# Fitting a minibinder to a Zn-ribbon protein

How can a small helical protein grip a surface where carboxylates and histidines lie among leucines? Covering nonpolar atoms is generally favorable, but burying a charged group without a partner has a cost. This is the problem posed by a mostly helical site on a DUF2116 family Zn-ribbon domain-containing protein from Flavobacteriia. All structures and binding effects described here are computed, not measured.

Target sequence: MNEMKKNQTFCLQCGLPLVGRADKKYCDDGCRNAYHNARMMDANRICRPYHRSLKQNYGLLAEHLHSGQDVVHKDELLLAGFDPKFTTCMELLHDGTMCYGLYDLEYFEQNGRYIKVRKAQLPSPPRWGR

Starting 91-residue binder: MLNKKFLKRMLRRLLKNMDKLVPEGILKASTIYDIVVRVLEKSKFRDNFKKSYEKRVKEFKKENGGKLSQKDEVKLLKEALREVLKELDED

Here is the predicted structure of the unmutated complex.
């Protein structure tokens, strides 16, 4: 396939030669949208399995809280589909306990066999006016 | 007693995941039995599950020379759990 000229610009989506301004990147809005949609689809493809796992974990813990069960057997969670690799944050507490976050929930192990779940604490306002 | 809707969702999740966790060595079949019994602890279906599984184990051993592998145990657990889910849907 022959190029029309050296220094010719080409559409980022379809690869055809561009006509018009030197800073033009796409043939039209169709190519522009297709290009950006492809990039969004790539990001979504990579992130989707992680988001799914995080969402599943959150749903399991939230469901237990809503049923009044804020202490759950670890093996029960595992069998229900909980995957401990997926959390949104973790923090080592001053007593040496590792606290895990899942969005607006927190959880940590109790006695090696149980998971305690609670709503995450909101940041305290700054102290002033003493 | 657990909410019926919550119980049904939990049991379906347990049923879905049994085949993965035992071959990977994460949970033993005996542990899965204990979990199901615990989930059903305060319901009228606890004894139904236990009886169904025990009957299936007895019949399976009778037909297979007394042998029962972990894979066989999971299969029988799933069958007993499906029976309980059917009873729960009817209730």

The binder's first helix lies along target residues Leu60, Glu63, His64, Leu79 and Ala80, while its second meets His73, Asp75, Glu76 and Leu79. Each mutant is built from, and compared with, the incumbent, the best design so far.

## F6L/R9E

F6L/R9E is predicted to be damaging. In the starting binder, Phe6 rests on target Glu63 and His64, and Arg9 forms a salt bridge with Glu63. A glutamate at position 9 could repel that carboxylate, but the mutant has no reliable pose to test this against.

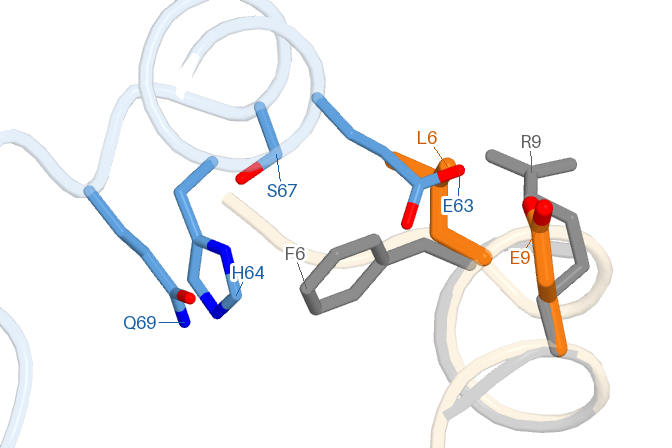
F6L/R9E, overlaid on the earlier pose near target Glu63, His64, Ser67 and Gln69, with old side chains gray, new ones orange and target residues blue. Here and below, any dashes link polar atoms that lie close in one sampled model; only those that persist from model to model count as bonds in the text.

## N17D/R38K

With N17D/R38K, the modelled interaction gets weaker. Binder Asn17 touches target Leu79 and hydrogen-bonds to its backbone, while Arg38 leans on target His73. Aspartate cannot donate a hydrogen bond to a backbone carbonyl, a possible cause, though the mutant's placement is too uncertain to say.

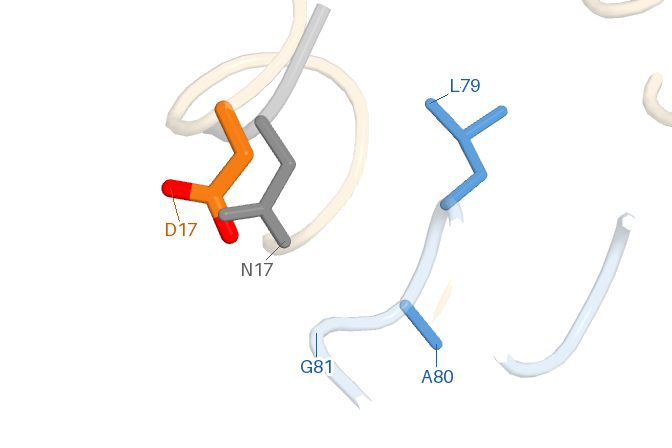
N17D, overlaid on the earlier pose beside target Leu79, Ala80 and Gly81.

## L14F

L14F makes the modelled interaction much stronger. The new ring keeps leucine's contacts with target Leu79 and Ala80 and also reaches Glu76, although binder Asn17 stops packing against Leu79. The larger side chain probably fills this largely nonpolar patch better. This mutant becomes the incumbent.

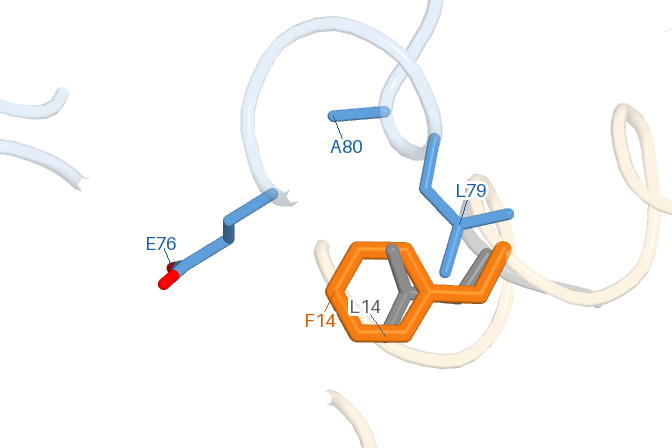
L14F with target Glu76, Leu79 and Ala80.

## R13A/K44G

R13A/K44G is predicted to be tolerated, without gain. Binder Ala13 still touches target Ala80 but gives up arginine's Leu60 contact and Glu63 salt bridge, which therefore seem dispensable. Binder position 44 has no persistent target contact in either form.

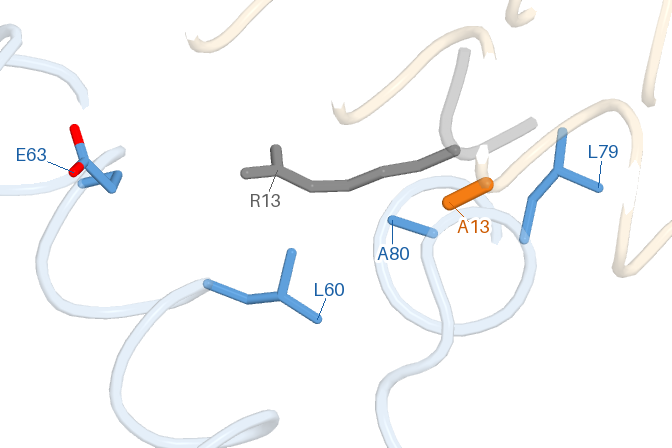
R13A with target Leu60, Glu63, Leu79 and Ala80.

## N3P/K42R

N3P/K42R leaves the modelled interaction essentially unchanged. Both positions lie in binder loops, and neither engages the target steadily before or after mutation.

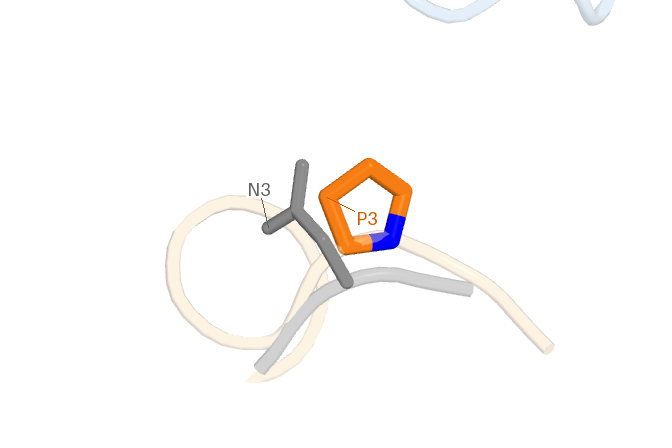
N3P, with no target residue near enough to draw.

## F6L/R13A

For F6L/R13A, the modelled interaction gets much weaker. Binder Phe6 spans target Glu63, His64 and Ser67, whereas leucine reaches only Glu63. Ala13 again keeps just Ala80, and binder Phe14 loses target Glu76. Since R13A was tolerated alongside K44G, loss of the ring is the likelier cause.

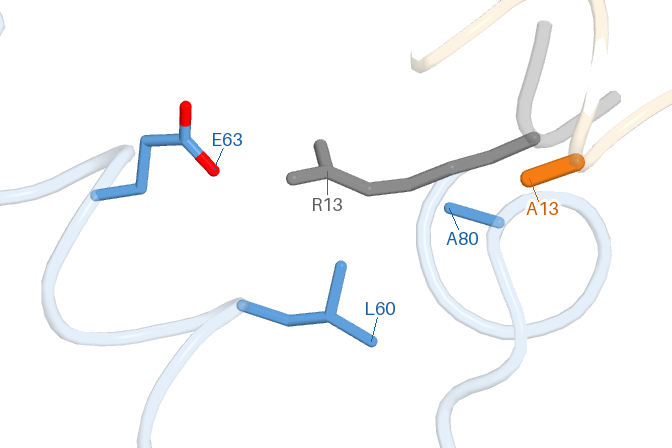
R13A with target Leu60, Glu63 and Ala80.

## R38A

R38A is predicted to be neutral. The binder's contact with target His73 disappears, while its Leu2 settles against target Gln69. The long arginine appears unnecessary, but removing it earns nothing, so the incumbent stands.

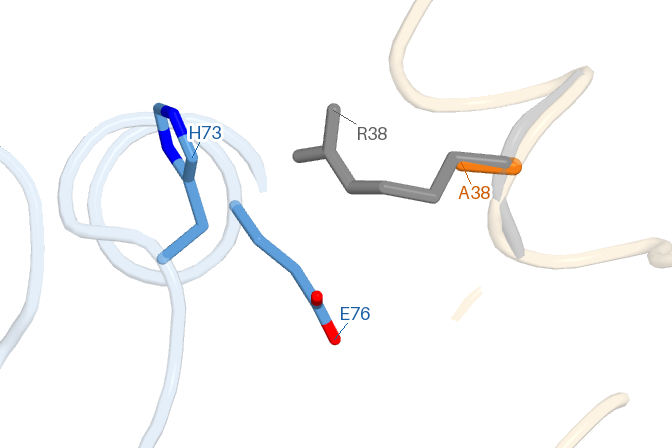
R38A with target His73 and Glu76.

## R9S/R13A

R9S/R13A is also predicted to be tolerated. Both salt bridges to target Glu63 vanish: binder Ser9 finds no steady partner, and Ala13 retains only Ala80. Binder Phe6 trades target Ser67 for Leu60. These ion pairs may be worth little because water competes for their charges.

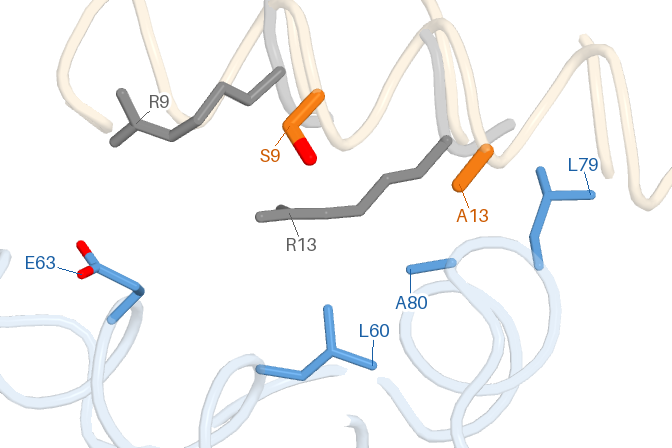
R9S/R13A with target Leu60, Glu63, Leu79 and Ala80.

## R9W/M10L

R9W/M10L is predicted to be advantageous and becomes the incumbent. Binder Trp9 replaces a salt bridge with packing against target Leu60 and Glu63. Leu10, like the methionine before it, only grazes target His64 and Glu76, and now brushes Ala80 too. Binder Arg13 leaves Leu60 and Glu63 and hydrogen-bonds to the Ala80 backbone. The broad indole plausibly covers nonpolar surface well, but the mutations' contributions cannot be separated.

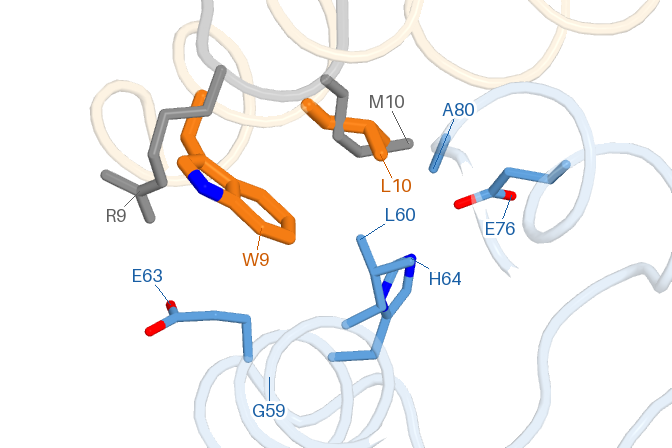
R9W/M10L with target Gly59, Leu60, Glu63, His64, Glu76 and Ala80.

## L2S/F6Y

The modelled interaction weakens with L2S/F6Y. Binder Ser2 loses leucine's contact with target Gln69. Tyr6 hydrogen-bonds to target His64 and lies against His64, Ser67 and Gln69, but no longer Glu63. Either change could be responsible, and the added hydrogen bond does not rescue the pair.

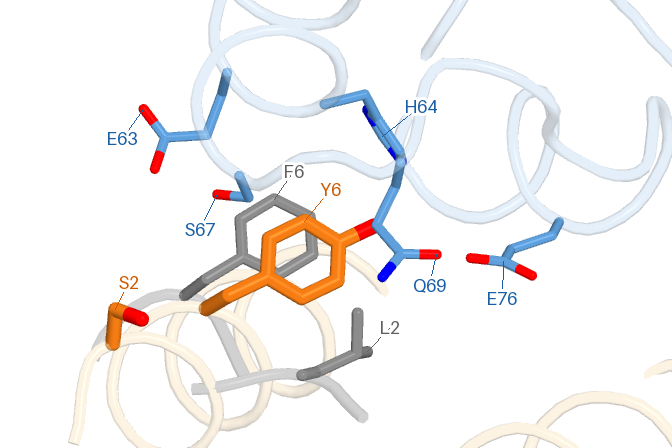
L2S/F6Y with target Glu63, His64, Ser67, Gln69 and Glu76.

## L21A/L27I

L21A/L27I has little predicted effect. Binder Ala21 falls short of target Leu79, while Ile27 keeps Asp75 and Leu79 and adds Leu78. Elsewhere, binder Leu10 and Ile26 pick up target Glu76 and Leu78 respectively, and Asn17 loses its hydrogen bond to Leu79. Gains and losses may cancel, and the incumbent stays.

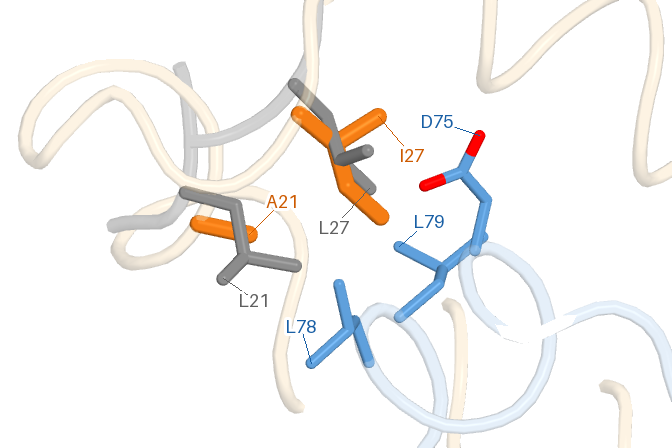
L21A/L27I with target Asp75, Leu78 and Leu79.

## I35T/K42R

I35T/K42R strengthens the modelled interaction and is carried forward. Binder Thr35 touches the same target residues as isoleucine, Asp75, Glu76 and Leu79, and position 42 still has no steady contact. Leu10, Ile26 and Asn17 change as in the preceding, neutral mutant, so the contacts do not explain the gain. A smaller, partly polar side chain may suit the neighboring carboxylates, but I35T is not tested alone.

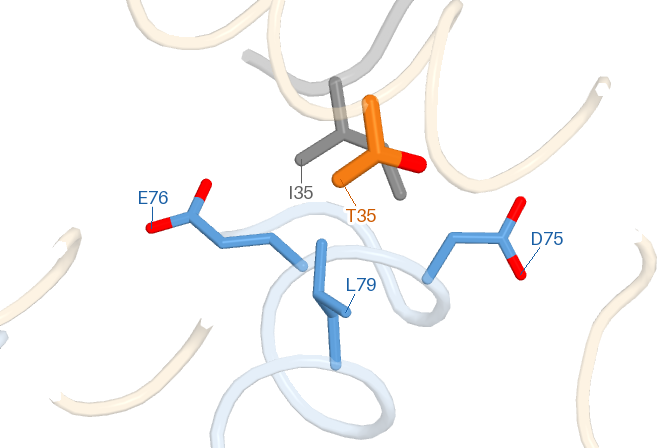
I35T with target Asp75, Glu76 and Leu79.

## M1S/R56H

M1S/R56H is predicted to make no real difference. Neither the binder's N-terminal residue nor position 56, in its third helix, holds a target contact in either version.

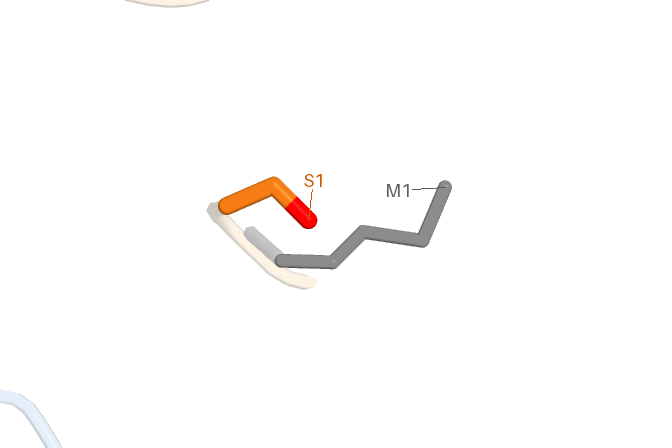
M1S, with no target residue within drawing range.

## F6S

F6S is predicted to be damaging. Binder Ser6 hydrogen-bonds to target Glu63 but abandons the ring's packing across Glu63, His64 and Ser67. As a lone mutation, it suggests that covering this surface matters more than the polar bond.

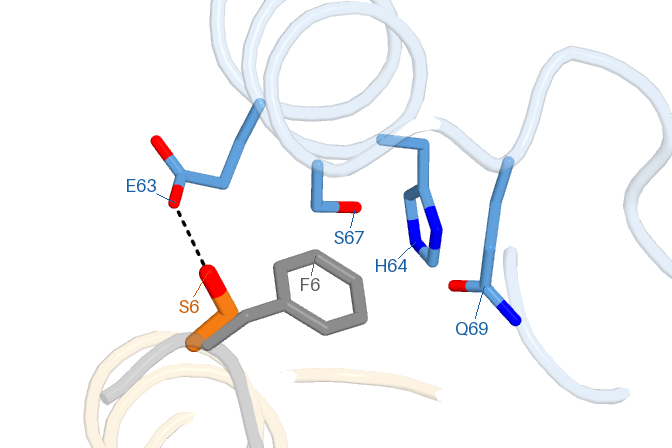
F6S with target Glu63, His64, Ser67 and Gln69.

## R13A/F49Y

R13A/F49Y is tolerated in the model, with no improvement. Binder Ala13 remains against target Ala80 without arginine's hydrogen bond to that backbone, so this bond also looks optional. Binder position 49 makes no lasting target contact with either ring.

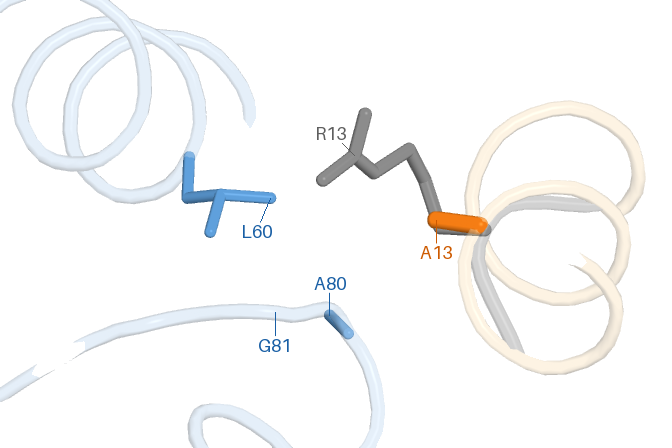
R13A with target Leu60, Ala80 and Gly81.

## F6W/T35N

F6W/T35N is predicted to be severely damaging. Binder Trp6 keeps phenylalanine's target partners and adds Gln69. Asn35 still meets target Asp75 and Leu79 but exchanges packing on Glu76 for a hydrogen bond to its backbone, and binder Ile26 loses target Leu78. The contacts hardly account for so large a drop; either side chain may be a poor fit.

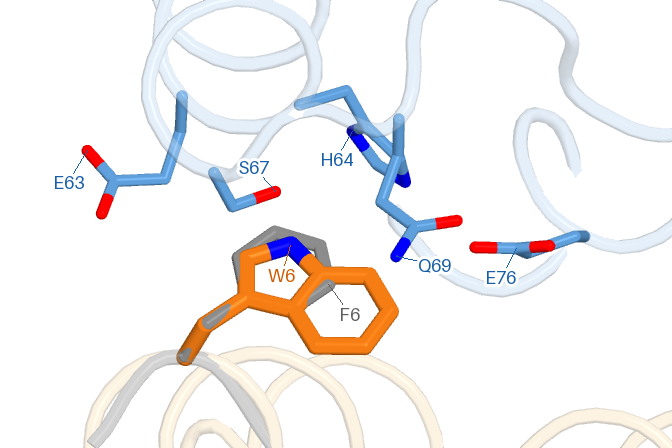
F6W with target Glu63, His64, Ser67, Gln69 and Glu76.

## N3P

On its own, N3P leaves predicted binding about level. Binder Pro3 just skims target Ser67 and Gln69, where asparagine has no steady contact, apparently too lightly to matter.

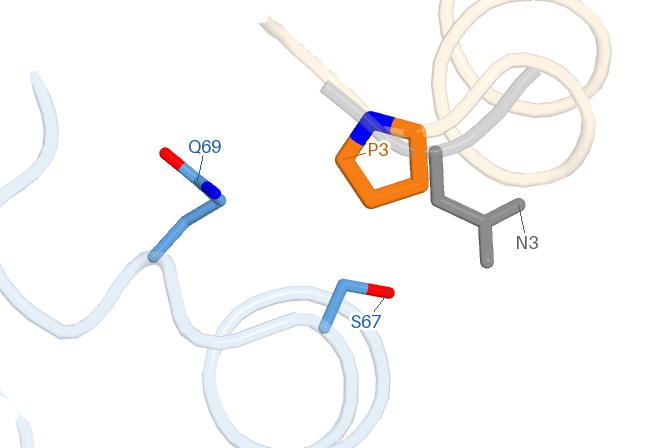
N3P with target Ser67 and Gln69.

## F6R

F6R weakens the modelled interaction. Binder Arg6 forms a salt bridge with target Glu63 and both touches and hydrogen-bonds to Ser67, but leaves His64. Binder Thr35 also loses target Asp75. Even a complementary charge seems a poor substitute for the phenyl ring.

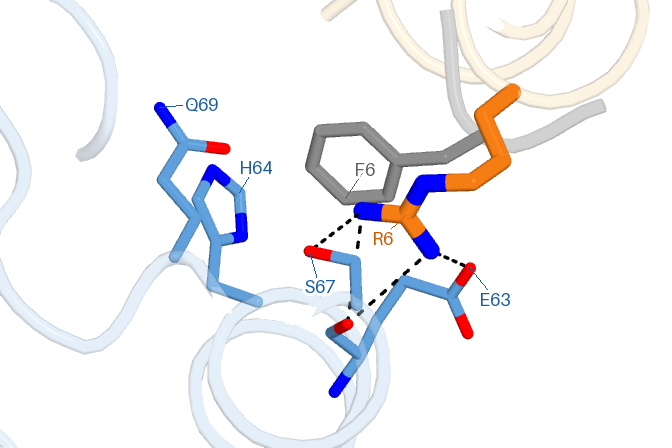
F6R with target Glu63, His64, Ser67 and Gln69.

## The resulting design

The best design carries R9W/M10L/L14F/I35T/K42R. Its interface is modelled with confidence, and it is predicted to bind far more strongly than the starting binder.

Final sequence: MLNKKFLKWLLRRFLKNMDKLVPEGILKASTIYDTVVRVLERSKFRDNFKKSYEKRVKEFKKENGGKLSQKDEVKLLKEALREVLKELDED

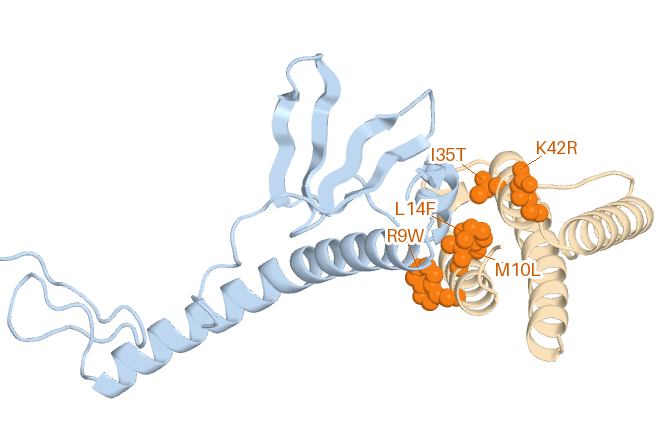
The final complex, with the target pale blue, the binder pale orange and side chains that differ from the start as orange spheres.

## What this target wants

The predictions favor well-fitted aromatic packing from the binder's first helix. Phe14, over target Glu76, Leu79 and Ala80, is the clearest gain. Phenylalanine is also preferred at binder position 6, over target Glu63, His64 and Ser67. Serine and arginine do worse there on their own, as do leucine, tyrosine and tryptophan in double mutants. Trp9, over target Leu60 and Glu63, is favored together with Leu10.

Around target Leu78 and Leu79, the modelled binder supplies aliphatic side chains at positions 21, 26, 27 and 32, with some latitude at 21 and 27. Beside target Asp75 and Glu76, compact Thr35 is favored, at least in company with Arg42.

Salt bridges to target Glu63 appear optional, and binder positions 13 and 38 accept alanine. The predictions argue against trading the Phe6 ring for polar bonds and, less firmly because each came with another mutation, against Glu9, Asp17 and Asn35 in the binder.